The target is a tetratricopeptide repeat protein from Bacteroidota, a fold built from pairs of antiparallel helices. The site lies mainly on its first two helices and the loop between them, where exposed phenylalanines, leucines and alanines form a hydrophobic patch bordered by charged and polar side chains.

Target sequence: MSSRLEKLQAFLQENPTDAFLIFALAKEFEKTGDQSRAAAQYEKLVREIPDYVGTYYHFGKLLESMGQAEQAIQMYQAGMEIAKTQGDQHAFSELAGAKLGLTDD

The binder is an antibody Fv, with this starting sequence: VH: QVQLVQSGAEVKKPGSSVKVSCKASGYSFSDSLIHWVRQAPGQGLEWMGIILVFEGLTYYNQRFKGRVTITADESTSTAYMELSSLRSEDTAVYYCARKDTQYGTLAYWGQGTLVTVSS VL: DIVMTQTPLSLSVTPGQPASISCRSSQSLVVLGGINLLHWYLQKPGQSPQLLIYKASNRASGVPDRFSGSGSGTDFTLKISRVEAEDVGVYYCMQNLNSRLTFGQGTKLEIK

A model of the two together, with the target as the first chain:
Amino acid sequence: MSSRLEKLQAFLQENPTDAFLIFALAKEFEKTGDQSRAAAQYEKLVREIPDYVGTYYHFGKLLESMGQAEQAIQMYQAGMEIAKTQGDQHAFSELAGAKLGLTDD
Amino acid sequence: QVQLVQSGAEVKKPGSSVKVSCKASGYSFSDSLIHWVRQAPGQGLEWMGIILVFEGLTYYNQRFKGRVTITADESTSTAYMELSSLRSEDTAVYYCARKDTQYGTLAYWGQGTLVTVSS
Amino acid sequence: DIVMTQTPLSLSVTPGQPASISCRSSQSLVVLGGINLLHWYLQKPGQSPQLLIYKASNRASGVPDRFSGSGSGTDFTLKISRVEAEDVGVYYCMQNLNSRLTFGQGTKLEIK
């Protein structure tokens, strides 16, 4: 039985710059508890495909769980700017709520 | 053999919703990347979104965001696309398509589902 | 979004003659290893799209060798060396660089 990681890595071998697949790999690393490799994939998305708005909420939540609240706030702020530029009100609201949770309570 | 069979044609009123099904058979549905693409009468192809079935992970064309929901039911090997707040401009044939990992692109297409939106 | 521009939008060809369709993308479609994420589809009248060419130049299984694809980066070409009656339909180029698929406007091929 192939692992989900092996399946995602095979997909990425054929599509190495696919933001959706890079994001899926990050999520799978989180599920297996490999926060450091998950963060590396999210960092790749922020650096190389910054307009993939899904990155910012999920990377922010990972950073929170790693005890890095300041970096999480920075991700939420960056994502809000991307979402605003794209007219993505759902993403903007989600990011704003996550940021507020860290800056107030 | 991979096969995608879609639900039948629908006639809808503006403001309502439509949910199109795409039943897969053949190799593992769980490992599928399923895209939804539509084509208005006499027009070109327009991508709507994707689901990675085993993750339940979706990504949508922002032109449709807030109106498109893509889901999958592994127990029935069926993907769904729901489009809400229908307008006459949403009249189109809606296709599901599966990505083949070796070709790296959409190799398997459903037969299409005509959705007509008229008052 | 990556804009895909096809020319011509309509093509009328005498059977047995060659045809050529151009596709230009608004940004490079080359990924690591020199692979171009550009694909060609044919939609015959009344049918779903079918894959002809994947990754710019590779024929899908069952596609006749009179079809060929070429190009790299932002400029791509589909050629049919000898057009046959069964080739009638609309040809689309499509890119899938980052899972946000975009298609060219389509090129309608007709027999004259």

All structures and effects described here come from computational prediction, and none has been measured. Residues are numbered sequentially along each chain, not by an antibody scheme. Binder residues are marked heavy or light, and all others belong to the target. Each mutant is compared with the parent, the best design up to that point.

In the starting model, heavy Leu33, Ile50, Leu52, Leu57 and Tyr59 gather around target Phe20, together with light Ser99. Heavy Leu33 and Thr101 lie against target Phe11. At the rim, salt bridges join heavy Asp31 to target Lys7, heavy Glu55 to target Lys31, and light Lys55 to target Glu14.

## Mutant 1: heavy 54 and 101, light 99

Heavy Phe54Tyr, heavy Thr101His and light Ser99Glu are made together, and predicted affinity falls sharply. In the parent, heavy Phe54 rests on target Arg4 and Leu8, heavy Thr101 meets target Phe11, and light Ser99 hydrogen bonds to target Asp18. The mutant cannot be placed reliably on the target, so its contacts are unknown. A glutamate beside Asp18 could repel it, but the other edits may share the blame.

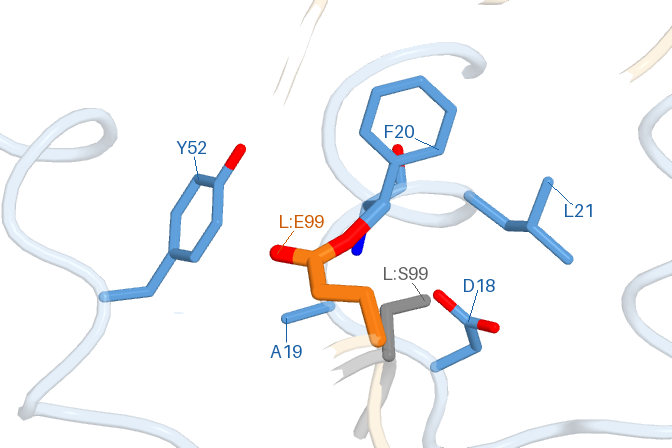
Light Ser99Glu near target Asp18 and Phe20, with the old side chain in gray, the new one in orange and target residues in blue. Dashes in these pictures mark polar contacts in a single prediction; only those that persist from model to model count as bonds in the text.

## Mutant 2: heavy 99 and 107

With heavy Lys99Leu and Ala107Leu, both in CDR-H3, predicted affinity falls. Heavy Lys99 donates a hydrogen bond to target Asn15, which leucine cannot do, and the new side chain settles against target Phe11 instead. Heavy position 107 makes no lasting contact in either form. Although light Asn98 gains a hydrogen bond to the backbone of target Ala19, the lost polar contact may be worth more.

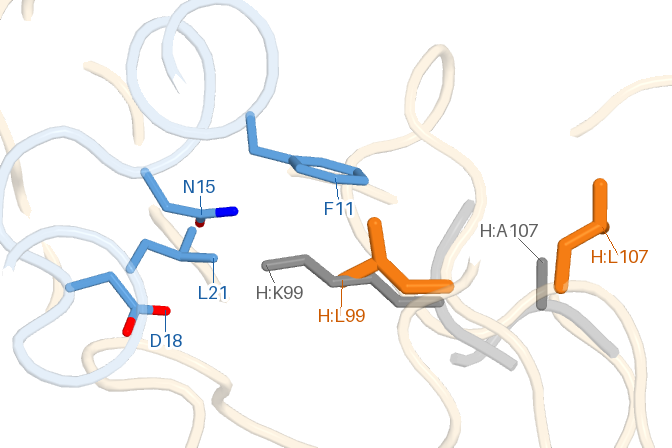
Heavy Lys99Leu and Ala107Leu with target Phe11, Asn15, Asp18 and Leu21.

## Mutant 3: heavy 54 and 101

Pairing heavy Phe54Tyr with heavy Thr101Lys lowers predicted affinity. The tyrosine stays against target Arg4 and hydrogen bonds to Glu28, but gives up both the packing with Leu8 and a backbone hydrogen bond to Arg4. The lysine still touches target Phe11. Lost nonpolar contact or a new charge beside the hydrophobic patch could each account for the result.

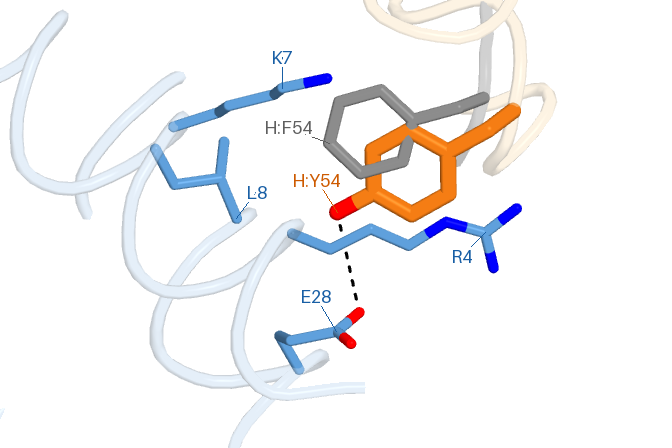
Heavy Phe54Tyr among target Arg4, Lys7, Leu8 and Glu28.

## Mutant 4: heavy 51

The single edit heavy Ile51Trp brings a large fall in predicted affinity. The isoleucine only grazes target Phe20, and the tryptophan has no persistent contact, so the interface does not explain the loss. Its neighbours in CDR-H2 both touch Phe20, and a bulky ring between them might disturb their support.

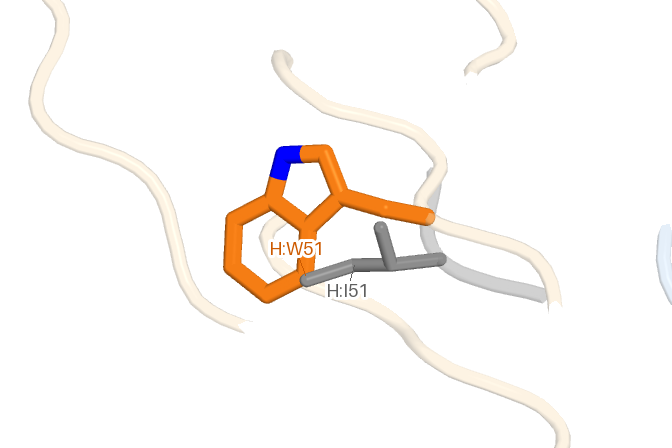
Heavy Ile51Trp, with no target residue near enough to draw.

## Mutant 5: heavy 51 again

Heavy Ile51Asn leaves predicted affinity about the same. The asparagine does not engage the target, but other contacts shift. Heavy Glu55 reaches target Leu8 and Glu28, and heavy Leu57 reaches target Lys27, while heavy Leu33 leaves target Phe20 and light Ser99 loses its bond to target Asp18. Tolerance of this small polar residue suggests that tryptophan's problem is size. The starting design remains the parent.

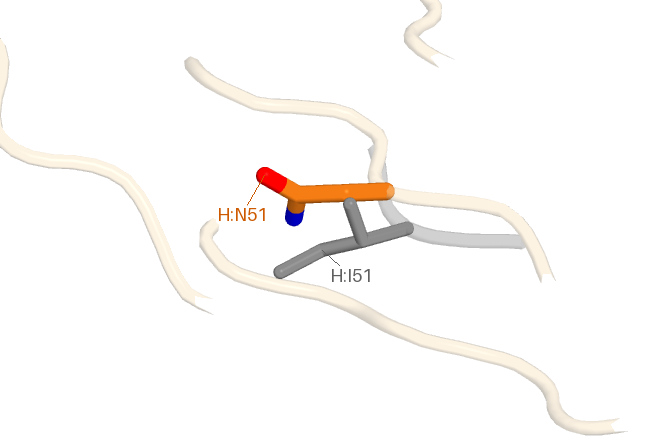
Heavy Ile51Asn, with no target residue close enough to appear.

## Mutant 6: heavy 101 and 102

Heavy Thr101Ile and Gln102Ser alter adjacent residues of CDR-H3, and predicted affinity rises. Isoleucine keeps threonine's branched shape but is larger and wholly nonpolar, and it covers target Ala10 as well as Phe11. Heavy Lys99 also comes to rest on target Phe11. Heavy position 102 merely brushes target Glu14 before and after, so the isoleucine is the likelier contributor, though this pair cannot prove it. Both edits are carried forward.

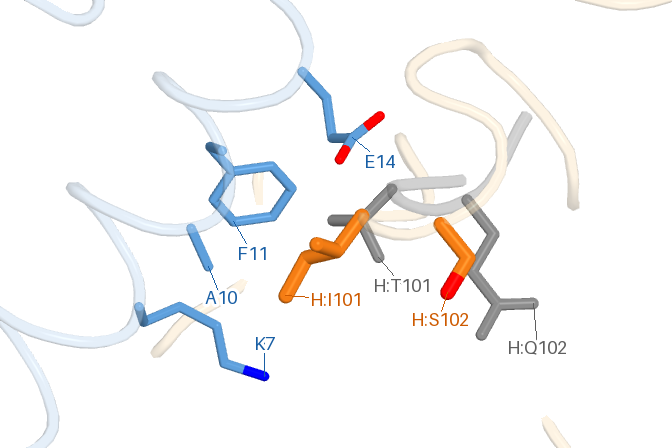
Heavy Thr101Ile and Gln102Ser beside target Lys7, Ala10, Phe11 and Glu14.

## Mutant 7: heavy 31, light 55

When heavy Asp31Val is combined with light Lys55Arg, predicted affinity falls. The valine keeps contact with target Lys7 and adds Arg4, and the arginine preserves the salt bridge to target Glu14. The contacts alone show no clear loss. One possibility is that an acidic side chain suits the neighbourhood of Arg4 and Lys7 better than a nonpolar one.

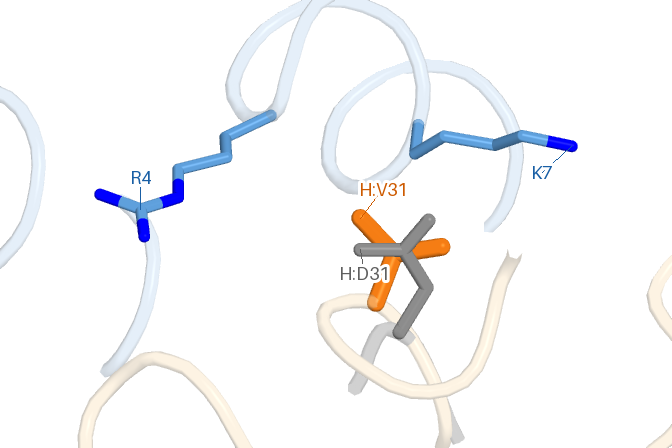
Heavy Asp31Val next to target Arg4 and Lys7.

## Mutant 8: heavy 55 and 101

Heavy Glu55Tyr and Ile101Tyr together send predicted affinity steeply down. Heavy Tyr55 trades the salt bridge to target Lys31 for packing against Arg4, Lys27, Glu28 and Lys31, plus a hydrogen bond to Glu28. Heavy Tyr101 keeps target Phe11 but exchanges Ala10 for Lys7. Nearby, heavy Phe54 loses target Leu8, while heavy Leu57 gains target Lys27. The large rings may be reaching the charged rim at the expense of the hydrophobic fit.

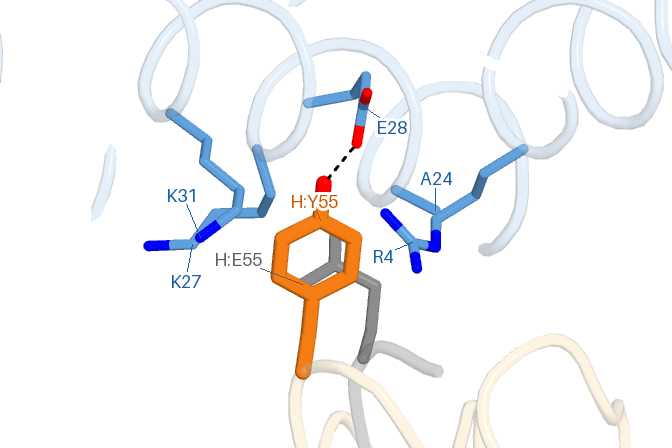
Heavy Glu55Tyr with target Arg4, Ala24, Lys27, Glu28 and Lys31.

## Mutant 9: heavy 33

After heavy Leu33Trp, predicted affinity falls far below the parent's. This CDR-H1 leucine sits at the centre of the interface, against target Phe11, Phe20 and Leu21. The mutant yields no trustworthy model of the complex. Tryptophan is also hydrophobic, so the likely difficulty is that its indole ring exceeds the space available.

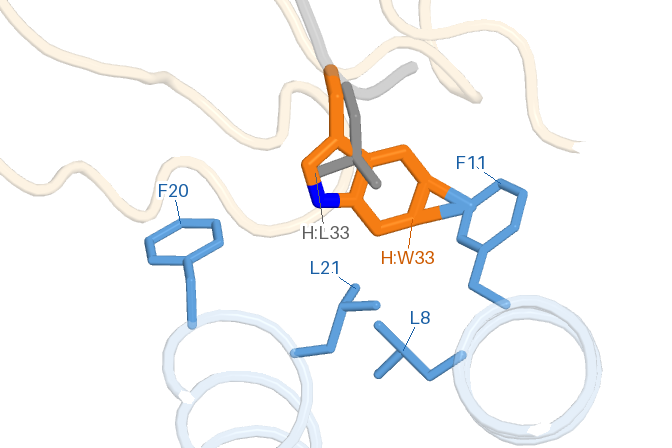
Heavy Leu33Trp amid target Leu8, Phe11, Phe20 and Leu21.

## Mutant 10: heavy 54

Heavy Phe54Asp has little effect on predicted affinity. The aspartate loses the ring's contact with target Leu8 but forms a salt bridge with Arg4. Heavy Glu55 also pairs with that arginine, and heavy Leu57 picks up target Lys27. At this edge of the site, charge pairing appears able to stand in for hydrophobic packing. The edit is not kept.

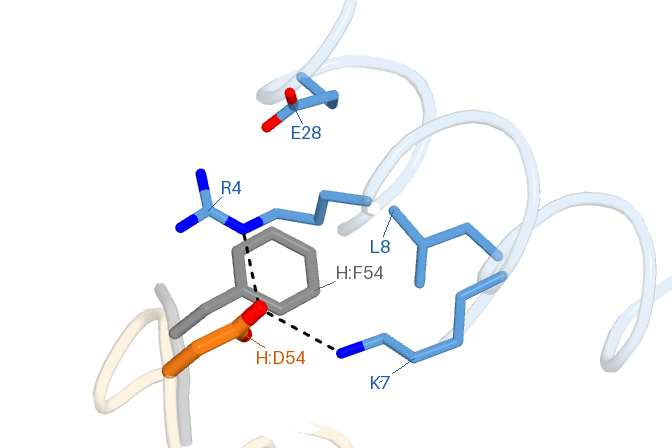
Heavy Phe54Asp near target Arg4, Lys7, Leu8 and Glu28.

## Mutant 11: heavy 55

Heavy Glu55Met raises predicted affinity. The glutamate makes a salt bridge to target Lys31, but also lies close to the like charge of Glu28. Methionine is neutral and flexible, and it lies against target Leu8 and Ala24. Relief of repulsion and added nonpolar contact probably outweigh the lost salt bridge. This mutant becomes the parent.

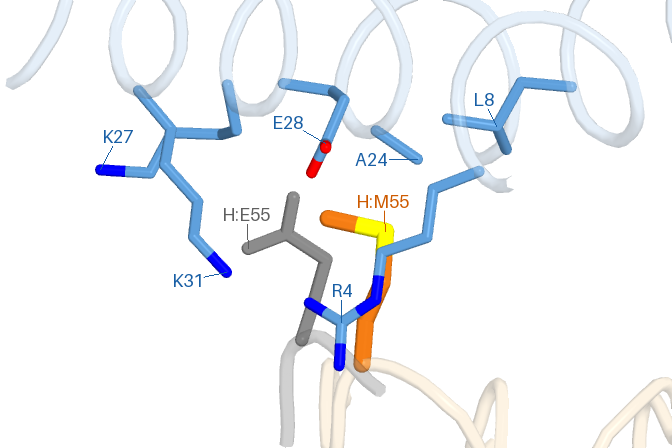
Heavy Glu55Met with target Leu8, Ala24, Glu28 and Lys31.

## Mutant 12: heavy 101

Heavy Ile101Thr restores the starting residue, and predicted affinity falls. In the current parent the isoleucine contacts target Phe11 and Glu14, whereas the threonine only skims Glu14. Because heavy Ser102 stays in place, this reversion isolates the isoleucine's contribution, which plausibly comes from covering the ring of target Phe11.

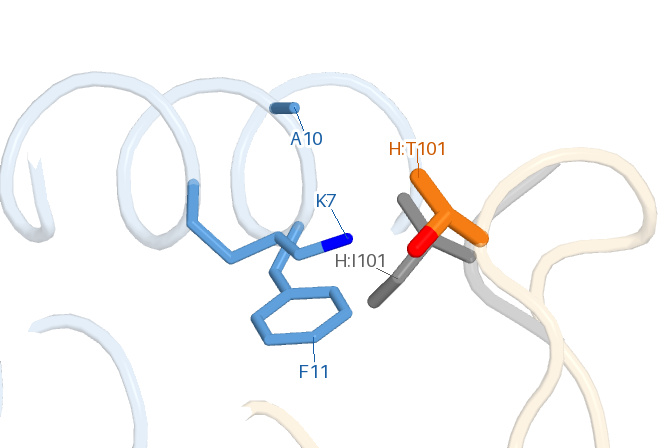
Heavy Ile101Thr near target Lys7, Ala10 and Phe11, with the old binder laid onto the new pose.

## Mutant 13: heavy 52

With heavy Leu52Ile, predicted affinity is essentially unchanged. Either isomer contacts target Phe20. Heavy Ile101 gains target Ala10, while heavy Leu33 loses target Phe20 and Leu21. Moving the side-chain branch seems to redistribute packing without improving it, and the parent keeps its leucine.

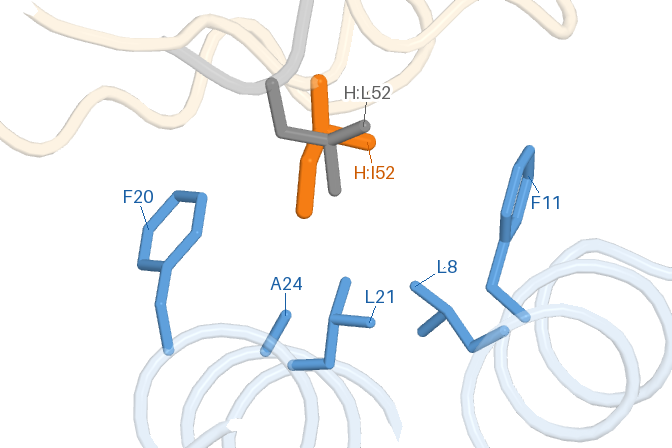
Heavy Leu52Ile among target Leu8, Phe11, Phe20, Leu21 and Ala24.

## Mutant 14: heavy 55 and 104, light 32

Heavy Met55Gln, heavy Gly104Ser and light Leu32Ser are made together, and predicted affinity rises. The glutamine gives up target Leu8 but stays against Ala24, hydrogen bonding to that residue's backbone and to Glu28. Like methionine it is uncharged, and its amide can donate to the carboxylate that the original glutamate would repel. Heavy Ser104 bonds to target Glu14, where the glycine had only a glancing contact with Asn15. Light position 32 has no regular target partner either way.

Elsewhere, heavy Ser30 bonds to target Arg4, the backbone of light Asn96 bonds to target Asn15, and heavy Ile101 reaches target Ala10. Light Ser99 loses a bond to the backbone of target Phe20. The richer polar network may explain the gain, but no single edit can be credited. All three pass into the new parent.

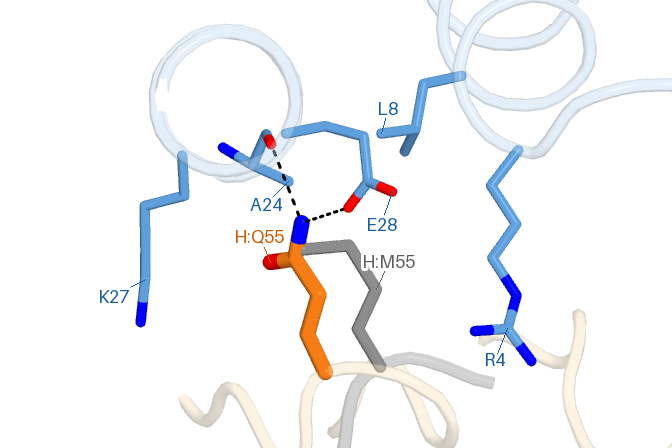
Heavy Met55Gln beside target Leu8, Ala24, Lys27 and Glu28.

## Mutant 15: heavy 33 and 99

Heavy Leu33Phe and Lys99Phe cause a steep fall in predicted affinity. In the parent both residues touch target Phe11, with the leucine also meeting Leu21 and the lysine bonding to Asn15. No dependable arrangement emerges for the mutant. Two new rings may crowd the centre, and phenylalanine cannot replace the lysine's hydrogen bond.

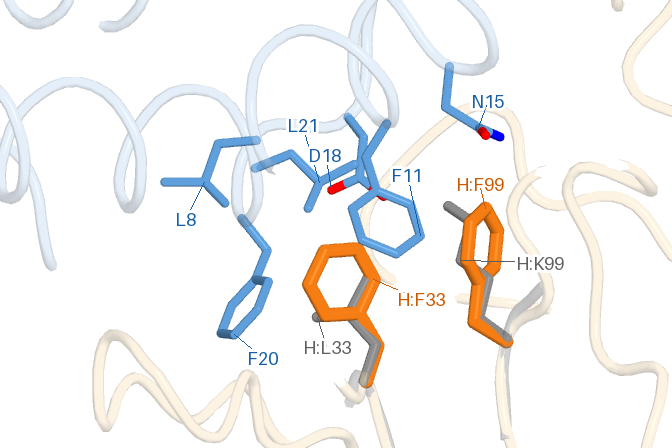
Heavy Leu33Phe and Lys99Phe laid onto the parent's pose, near target Phe11, Asn15, Phe20 and Leu21.

## Mutant 16: heavy 50

Heavy Ile50Val holds predicted affinity roughly level. Valine is one carbon smaller but still reaches target Phe20, and light Asn96 gains a hydrogen bond to target Asn15. The extra carbon appears dispensable, but removing it offers no clear advantage, so the parent stands.

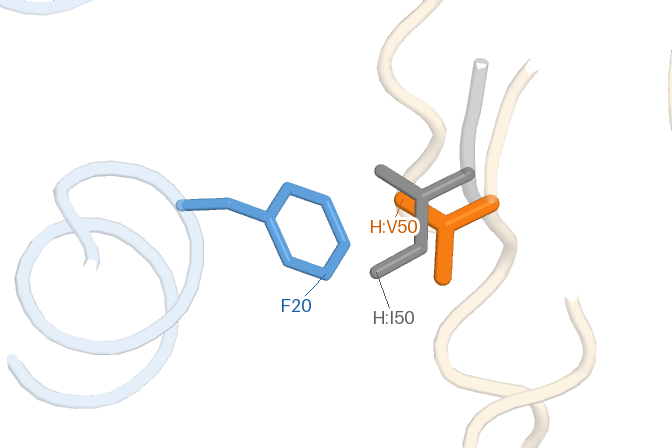
Heavy Ile50Val beside target Phe20.

## Mutant 17: heavy 31, 52 and 101

When heavy Asp31Trp, Leu52Phe and Ile101Leu are combined, predicted affinity falls greatly. The tryptophan lies against target Arg4 and Lys7 but forfeits the salt bridge to Lys7. The phenylalanine spreads from target Phe20 to Leu8 and Ala24, and the leucine keeps Ala10 and Phe11. Meanwhile heavy Ser30 loses its bond to target Arg4, and heavy Phe54 loses target Leu8. The larger side chains may displace useful neighbours, although the edits cannot be judged separately.

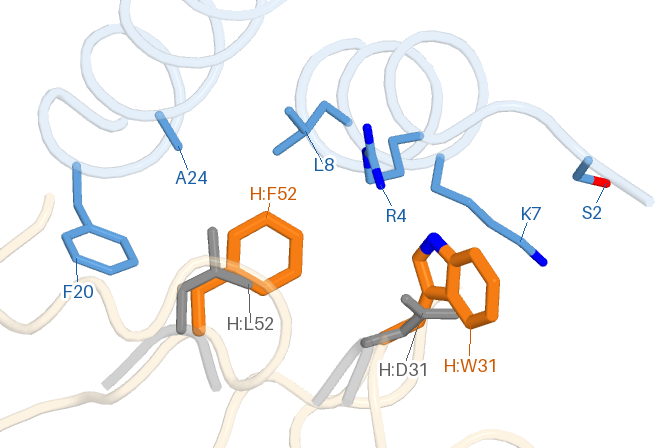
Heavy Asp31Trp and Leu52Phe with target Arg4, Lys7, Leu8, Phe20 and Ala24.

## The resulting design

The best design is mutant 14, whose predicted affinity is far above that of the start and whose interface is modelled with confidence. Relative to the start, it carries heavy Glu55Gln, Thr101Ile, Gln102Ser and Gly104Ser, and light Leu32Ser.

Final sequence: VH: QVQLVQSGAEVKKPGSSVKVSCKASGYSFSDSLIHWVRQAPGQGLEWMGIILVFQGLTYYNQRFKGRVTITADESTSTAYMELSSLRSEDTAVYYCARKDISYSTLAYWGQGTLVTVSS VL: DIVMTQTPLSLSVTPGQPASISCRSSQSLVVSGGINLLHWYLQKPGQSPQLLIYKASNRASGVPDRFSGSGSGTDFTLKISRVEAEDVGVYYCMQNLNSRLTFGQGTKLEIK

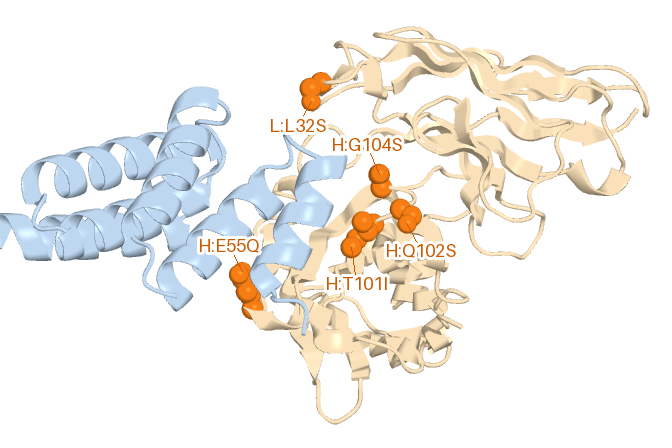
The final complex, with the target in pale blue, the binder in pale orange and side chains that differ from the start as orange spheres.

## What the target asks of a binder

The predictions favor a closely fitted hydrophobic centre. Heavy Ile50, Leu52, Leu57 and Tyr59 surround target Phe20, heavy Leu33 covers target Phe11 and Leu21, and heavy Ile101 covers target Ala10 and Phe11. Isoleucine is preferred to threonine at heavy 101, while conservative aliphatic swaps at heavy 50 and 52 make little difference.

Around that centre, they favor side chains matched to the local charge. Heavy 55, beside target Glu28, does best with a neutral, flexible residue such as methionine or glutamine. Heavy 54 can meet target Arg4 with either phenylalanine or aspartate. The best design also pairs heavy Asp31 with target Lys7, heavy Lys99 with target Asn15, and both heavy Ser104 and light Lys55 with target Glu14.

The predictions chiefly disfavor added bulk. Tryptophan alone at heavy 33 or 51 is very costly, and every combination that introduces a new aromatic residue fares worse, even when it adds contacts. Removing heavy Asp31 or Lys99, or placing an acid at light 99 near target Asp18, also looks unfavorable, though that evidence comes only from combined edits.